# Fitting an antibody Fv to a sulfur carrier protein

How does an antibody grip a site that combines exposed hydrophobic side chains, a rim of mixed charges and a glycine-rich tail offering little but backbone? That is the problem posed by the molybdopterin synthase sulfur carrier subunit from Oceanospirillales. All structures and binding outcomes here are computed predictions, with no assay behind them.

Target: MKVLFFAQLRERLNCDSAELDIESPTLINTVREALIAQFPDHADLLKDGKALVAINQELINNEKATITAADEVAFFPPVTGG

Starting design: VH: QVQLVQSGAEVKKPGASVKVSCKASGYTSWDYSLHWVRQAPGQGLEWVGWILDALNMIFYAQKFRGRVTMTRDTSISTAYMELSRLRSDDTAVYYCARYNLVIRPGEDPDVPWGRGTLVTVSS VL: QAVLTQPPSVSGAPGQRVTISCTGSSSLLNDHSDVHWYQQLPGTAPKLLIYENNQRASGVPDRFSGSKSGTSASLAITGLQAEDEADYYCQSFDPIVFPTVFGGGTQLTVL

The predicted pose of the binder on its target:
């Protein structure tokens, strides 16, 4: 599955997106943990409470929310800077 | 440095609507969030909502849902906040503020604020 | 409902140290949160003073400092000057319901 990065997260990870080998459907926390595993030097930017998640341009705060193969998934920093 | 220029003061009757503008000038980036914050006379800051343009997302404070609409016209670098069904306790200075979400090496973050737009709601 | 609580007022004499507290729920103030501080001089818009808990904005004297521990954040001003007389706001972002949350504000008087 493909995950998009925005704002400072895109700049710090030096990429617009990441490809994860995860079967759909999955959970937000599973995707987050896979991203941290792929970018271990940036775990501080990707962890819950730090990186926000949007599914189909809607902010989702539930780490157990389901992501399907059709969903657009984005990670980005809090909207008040950082 | 980005400067935010807001529309002029407005006087409204209860039940009317007001639309405040916020135009950005100077260097700008598309990686920002725009916030509307109001301040009633003698009171503190109260967040109204934010726009995250890069993801086309808009969030309103619960208190204002159903009465506030935030829009933008990117061709003139201008954002708008419209508040409907005005009442006397909506009398406030309405600020826009812009948070840069990308900080380049050697840059310090800044949060430019507009000078505010006084909206007076009186019978 | 998530709120940030500040004392309504503090005062100090020139040259003294004052602190302004900012407390809130664990959703607003925790190890992952970023607390910002704004100074509002009379008749003006707020201005960023401290960002990301303890970083001074450009042009802010080093007598201003910020800290955060547990569910509390603090702004400290040393060597208090008359020009520091202003309102001060803490601010955080609530990742659960996605609002920007300001504290109620603290009026600093320099005596």
């Amino acid at each position: 599955m493909k995950v998009l990065f925005f704002a400072q997260l895109r700049e710090r990870l030096n990429c617009d997106s990441a490809e994860l080998d995860i079967e759909s459907p999955t959970l937000i926390n599973t995707v987050r943990e896979a991203l941290i595993a792929q970018f271990p030097d940036h775990a501080d930017l990707l962890k819950d409470g730090k990186a926000l998640v949007a599914i189909n341009q809607e902010l989702i705060n539930n780490e157990k929310a389901t992501i399907t193969a059709a969903d657009e998934v984005a990670f980005f920093p809090p909207v008040t800077g950082g | 440095q980005v400067q935010l220029v807001q529309s002029g003061a407005e006087v409204k009757k209860p039940g009317a609507s007001v639309k405040v503008s916020c135009k950005a000038s100077g260097y700008t980036s598309w990686d920002y969030s725009l916030h509307w914050v109001r301040q009633a006379p003698g009171q503190g800051l109260e967040w109204v909502g934010w726009i995250l343009d890069a993801l086309n997302m808009i969030f309103y404070a619960q208190k204002f849902r159903g009465r506030v609409t935030m829009t933008r016209d990117t061709s003139i670098s201008t954002a708008y906040m419209e508040l409907s069904r005005l009442r006397s306790d909506d009398t406030a200075v309405y600020y826009c503020a812009r948070y840069n979400l990308v900080i380049r090496p050697g840059e310090d973050p800044d949060v430019p604020w507009g000078r505010g737009t006084l909206v007076t709601v009186s019978s | 409902q998530a709120v940030l609580t500040q004392p309504p007022s503090v005062s100090g004499a020139p040259g003294q140290r004052v602190t302004i507290s900012c407390t809130g729920s664990s959703s607003l103030l925790n190890d992952h949160s970023d607390v910002h501080w704004y100074q509002q001089l009379p008749g003006t818009a707020p201005k960023l003073l401290i960002y990301e808990n303890n970083q001074r904005a450009s042009g802010v004297p080093d007598r201003f400092s910020g800290s955060k521990s547990g569910t509390s954040a603090s702004l400290a001003i040393t060597g208090l000057q008359a020009e520091d007389e202003a309102d001060y706001y803490c601010q955080s972002f609530d990742p659960i319901v996605f609002p920007t949350v300001f504290g109620g504000g603290t009026q600093l008087t320099v005596l």

Numbering runs sequentially along each chain, without an antibody scheme. Binder residues carry VH or VL, and unprefixed residues belong to the target. Each round mutates the reference, the best design so far, and is compared with it.

## Round 1: VL p.Phe93Ser

VL p.Phe93Ser makes predicted binding much weaker and is dropped. The phenylalanine lies against Leu52, Pro78, Val79 and Thr80, whereas the serine variant cannot be placed reliably. A small polar group probably cannot cover this largely nonpolar patch.

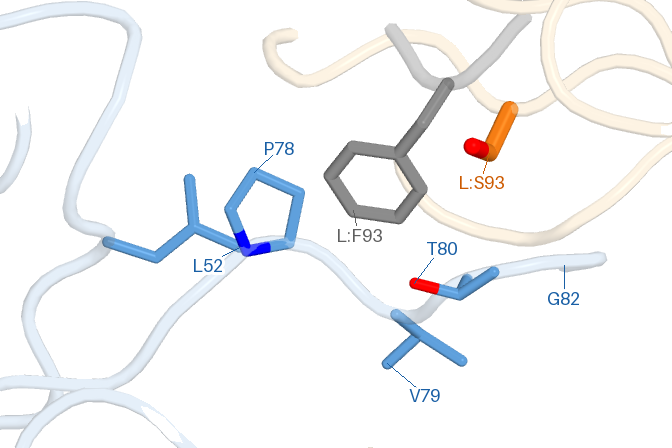
VL p.Phe93Ser, with the old side chain gray, the new one orange, and target Leu52, Pro78, Val79 and Thr80 blue. The close-ups each come from a single predicted structure, whose polar contacts are dashed; the discussion ignores those that don't recur across predictions.

## Round 2: VL p.His32Asp

VL p.His32Asp leaves the modelled hold tighter and enters the reference. Histidine rests against Lys47 and Gly49. Aspartate forms a salt bridge with Lys47, touches Lys50 and hydrogen-bonds to it through its own backbone. Negative charge plausibly suits this lysine-bearing loop.

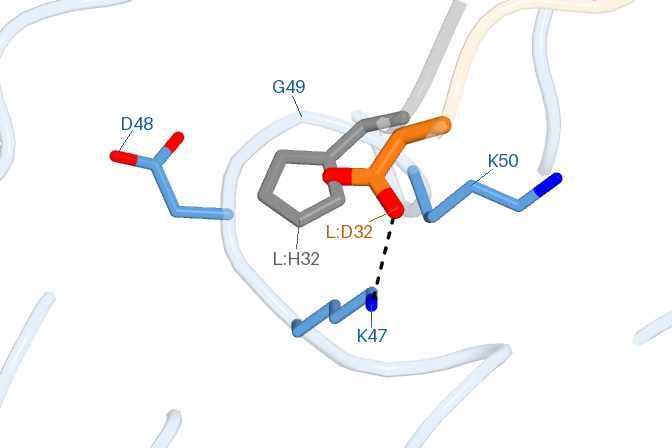
VL p.His32Asp beside target Lys47, Gly49 and Lys50.

## Round 3: VH p.Leu52Gly

The predicted effect of VH p.Leu52Gly is strongly unfavorable, so leucine stays. It covers Phe76, and without it no dependable binding arrangement emerges. Glycine likely leaves a gap beside the ring and may loosen the loop.

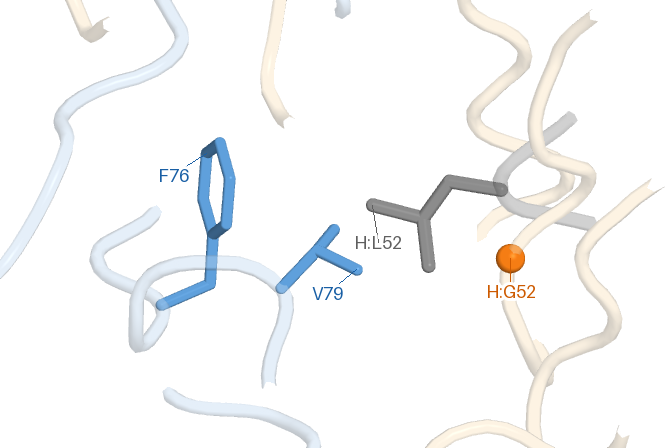
VH p.Leu52Gly near target Phe76 and Val79.

## Round 4: VH p.Ser33Phe / VL p.Phe93Tyr

VH p.Ser33Phe / VL p.Phe93Tyr weakens computed binding, and the reference stands. VH Phe33 reaches Phe76 and still touches Val79, but lacks serine's hydrogen bond to the Val79 backbone. VL Tyr93 keeps Pro78 while exchanging Leu52 and Val79 for Thr80. Either mutation could be responsible.

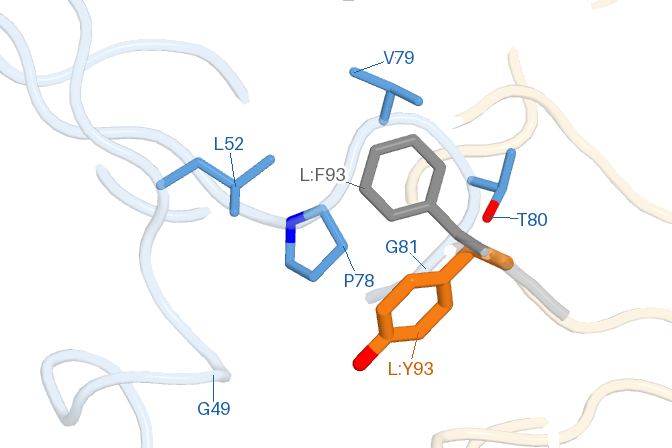
VL p.Phe93Tyr among target Leu52, Pro78, Val79 and Thr80.

## Round 5: VH p.Leu101Tyr

VH p.Leu101Tyr loosens the predicted hold and is set aside. Both side chains touch Ala7 and Val79, but the backbone hydrogen bond with Gln8 disappears, as does the one from VH Ser33 to Val79. The larger ring may push these partners out of alignment.

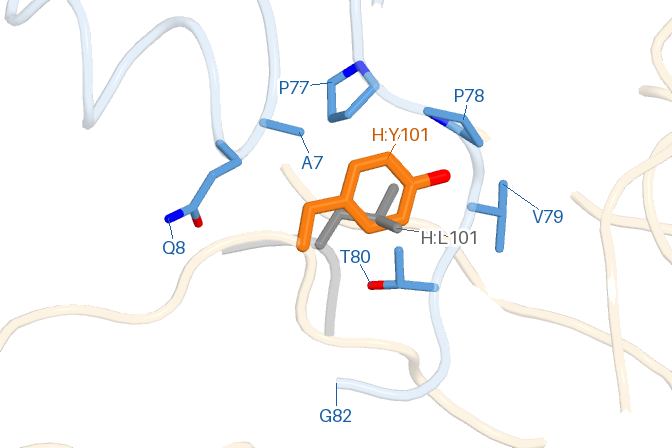
VH p.Leu101Tyr near target Ala7, Gln8 and Val79.

## Round 6: VH p.His35Val / VH p.Leu101Glu

The computed effect of VH p.His35Val / VH p.Leu101Glu is unfavorable, and neither is kept. VH position 35 only grazes the target before and after. VH Glu101 retains Ala7 and the Gln8 backbone bond but loses Val79, as does VH Ser33. A carboxylate may be a poor neighbor for valine, though its contribution is not isolated.

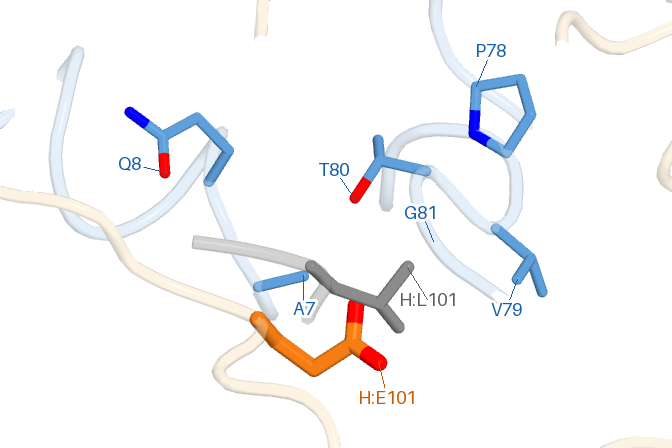
VH p.Leu101Glu near target Ala7, Gln8 and Val79.

## Round 7: VH p.Met57Ile

VH p.Met57Ile makes predicted binding much stronger and joins the reference. Both residues contact Gln57, Leu59 and Phe76, while VH Leu55 now also reaches Ala74. So small a change in contacts hardly explains the gain. Perhaps the stiffer, branched isoleucine gives up less freedom on binding.

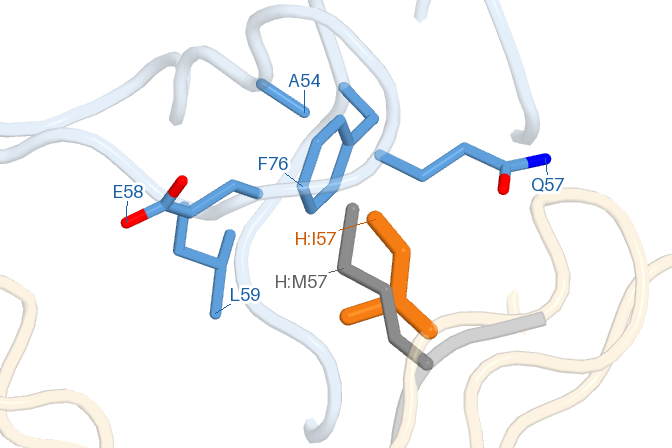
VH p.Met57Ile beside target Gln57, Leu59 and Phe76.

## Round 8: VH p.His35Phe / VH p.Asn100His

VH p.His35Phe / VH p.Asn100His leaves the modelled grip far looser and is discarded. VH His35 only brushes Val79 and Thr80, and VH Asn100 brushes Gly81, yet the variant yields no trustworthy complex. Those faint contacts do not explain the loss, though larger residues might crowd the tail.

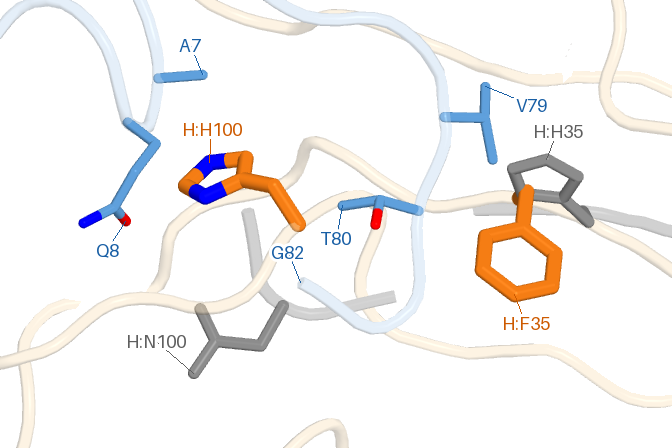
VH p.His35Phe / VH p.Asn100His near target Val79, Thr80 and Gly82.

## Round 9: VH p.Leu55Ile / VL p.Phe98Thr

The prediction for VH p.Leu55Ile / VL p.Phe98Thr is strongly unfavorable, so the reference stands. VH Ile55 keeps Phe6 and its backbone bond to Gln57 but loses Ala74 and Phe76. VL Thr98 has no lasting contact where phenylalanine meets Leu59 and Asn61. Thinner hydrophobic packing at either position could account for this.

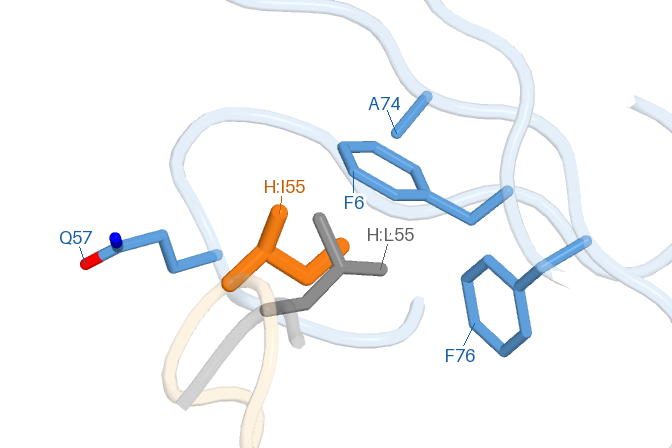
VH p.Leu55Ile among target Phe6, Gln57, Ala74 and Phe76.

## Round 10: VH p.Ile57Gln

VH p.Ile57Gln makes computed binding much weaker and is dropped. Isoleucine sits against Gln57, Leu59 and Phe76, while the variant finds no reliable placement. Glutamine is roughly methionine's size, so its polarity is the likelier problem.

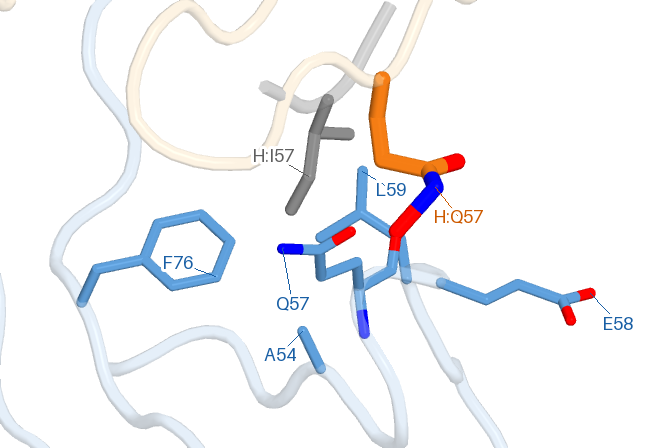
VH p.Ile57Gln beside target Gln57, Leu59 and Phe76.

## Round 11: VH p.Trp50Phe / VL p.Glu52Ile

VH p.Trp50Phe / VL p.Glu52Ile leaves the predicted hold about as it was and is not adopted. The smaller ring keeps Val79 but releases Leu59, which VH Phe59 picks up. VL Ile52 replaces a hydrogen bond to the Gly82 backbone with simple packing. Gains and losses may cancel.

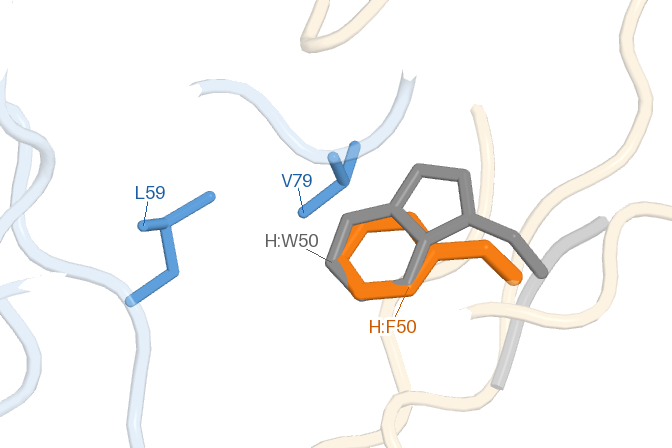
VH p.Trp50Phe near target Leu59 and Val79.

## Round 12: VH p.Trp30Lys / VL p.Ile96Lys

The modelled effect of VH p.Trp30Lys / VL p.Ile96Lys is favorable, and both carry forward. VH position 30 has no steady contact either way. VL Lys96 preserves the backbone bond to Asn61 and adds a salt bridge with Asp48. That bridge is a plausible cause, but neither mutation is tested alone.

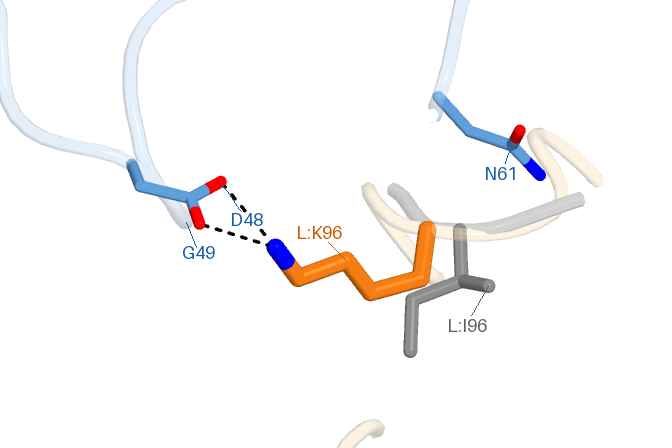
VL p.Ile96Lys near target Asp48, Gly49 and Asn61.

## Round 13: VH p.Tyr99Gly / VL p.Phe98Tyr

VH p.Tyr99Gly / VL p.Phe98Tyr greatly weakens predicted binding and is rejected. VH Gly99 trades ring packing on Thr80 for backbone hydrogen bonds. VL Tyr98 keeps Leu52 and Leu59 and bonds to the Asn61 backbone. However, the binder shifts, breaking the bonds from VH Ser33 to Val79 and VH Leu101 to Gln8. The new bonds apparently cannot compensate.

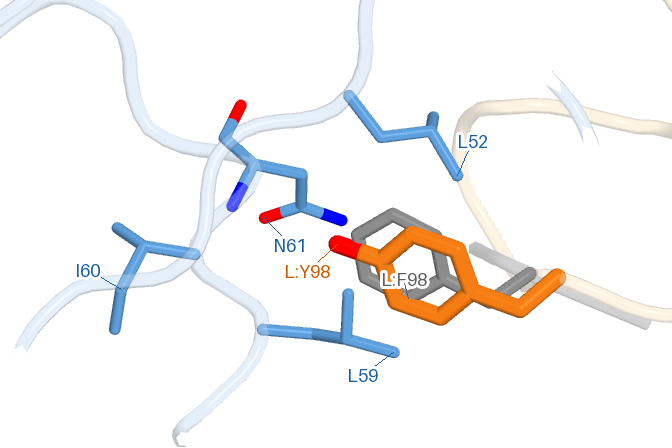
VL p.Phe98Tyr beside target Leu52, Leu59 and Asn61.

## Round 14: VH p.Ala54Glu

VH p.Ala54Glu leaves the computed hold essentially unchanged, so alanine stays. Glutamate keeps the Phe6 contact and gains a salt bridge with Arg10. Meanwhile VH Lys30 comes near that arginine and VH Leu55 loses Ala74, so repulsion and lost packing may offset the bridge.

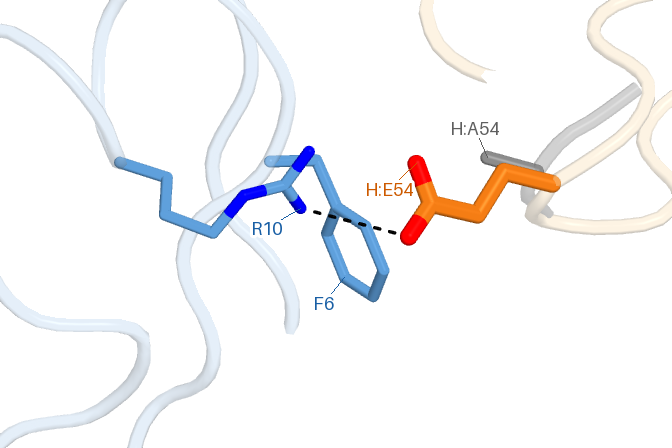
VH p.Ala54Glu near target Phe6 and Arg10.

## Round 15: VH p.Leu52Asp

The expected effect of VH p.Leu52Asp is strongly unfavorable, and the reference stands. Leucine's contact with Phe76 gives way to a complex too uncertain to interpret. Together with glycine, this suggests that the position needs nonpolar bulk.

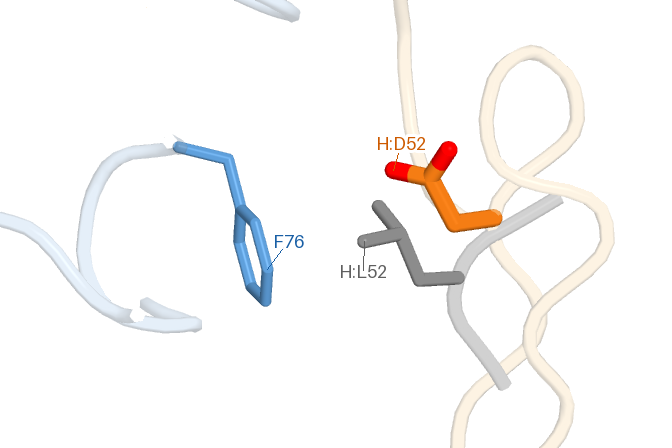
VH p.Leu52Asp beside target Phe76.

## Round 16: VH p.Asp31Phe / VL p.Phe98Tyr

VH p.Asp31Phe / VL p.Phe98Tyr makes modelled binding weaker and is not retained. VH Phe31 touches Phe6, Ala7 and Arg10 but forfeits the Arg10 salt bridge, and VH Lys30 approaches that positive charge. VL Tyr98 keeps Leu52 and Leu59 and bonds to the Ile60 and Asn61 backbones. Poorer charge pairing may be the cause, though the tyrosine could contribute.

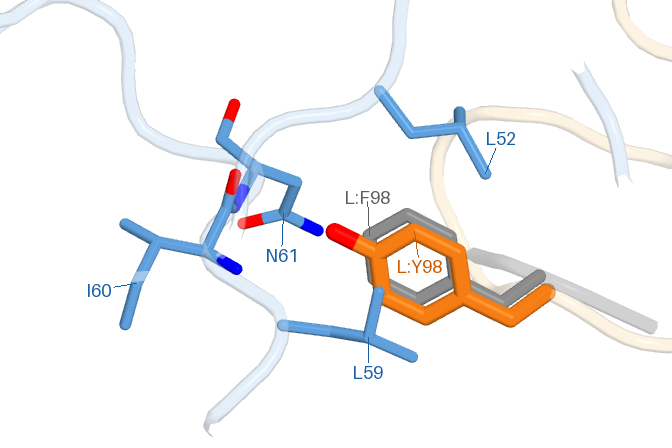
VL p.Phe98Tyr among target Leu52, Leu59, Ile60 and Asn61.

## Round 17: VH p.Pro109Tyr / VL p.Val97Asn

VH p.Pro109Tyr / VL p.Val97Asn tightens the predicted hold and becomes the reference. Neither original residue contacts the target steadily, nor does VH Tyr109, and VL Asn97 merely grazes Asn61. Elsewhere, VL Asp34 gains a salt bridge with Lys50. The mutated residues' own contacts do not explain the gain, which may be indirect.

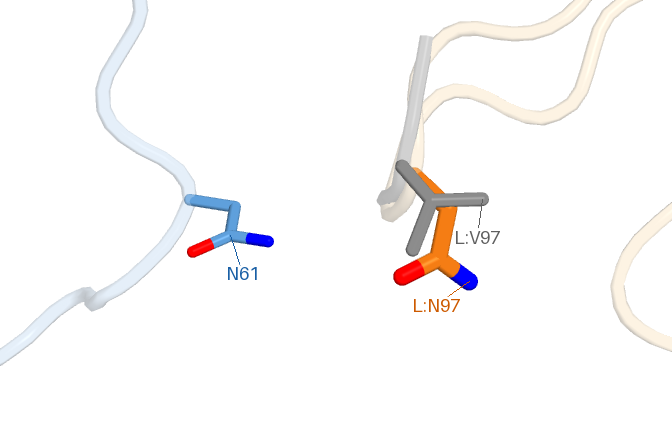
VL p.Val97Asn near target Asn61.

## The resulting design

The best design carries VH p.Trp30Lys / p.Met57Ile / p.Pro109Tyr and VL p.His32Asp / p.Ile96Lys / p.Val97Asn. Its interface is confidently modelled, and its predicted binding is far better than the starting design's.

Final design: VH: QVQLVQSGAEVKKPGASVKVSCKASGYTSKDYSLHWVRQAPGQGLEWVGWILDALNIIFYAQKFRGRVTMTRDTSISTAYMELSRLRSDDTAVYYCARYNLVIRPGEDYDVPWGRGTLVTVSS VL: QAVLTQPPSVSGAPGQRVTISCTGSSSLLNDDSDVHWYQQLPGTAPKLLIYENNQRASGVPDRFSGSKSGTSASLAITGLQAEDEADYYCQSFDPKNFPTVFGGGTQLTVL

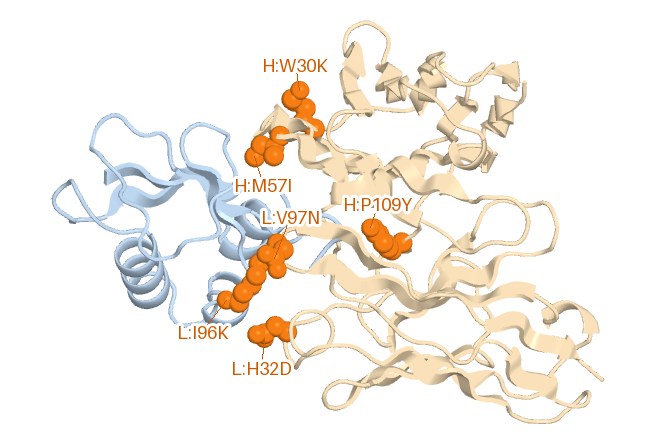
The final complex, with the target pale blue, the binder pale orange and side chains that differ from the start as orange spheres.

## What this target wants

The predictions favor a hydrophobic center. VH Leu52 and Leu55 cover Phe76, VH Ile57 meets Leu59, and the rings of VL Phe93 and Phe98 span target Leu52, Leu59, Pro78 and Val79. At VH position 57, isoleucine is much preferred to methionine or glutamine.

Around this center, the favored designs keep small, polar VH Ser33 bonded to the Val79 backbone, aliphatic VH Leu101 backbone-paired with Gln8, and aromatic VH Tyr99 against Thr80. At the rim they pair opposite charges: VL Asp32 with Lys47, VL Asp34 with Lys50, VH Asp31 with Arg10 and VH Arg104 with Glu11. VL Lys96 can reach Asp48, although that bridge is absent from the final model.

The predictions disfavor tiny or polar replacements in the hydrophobic center, extra bulk beside the tail, and new contacts that come at the expense of the backbone bonds to Gln8 and Val79.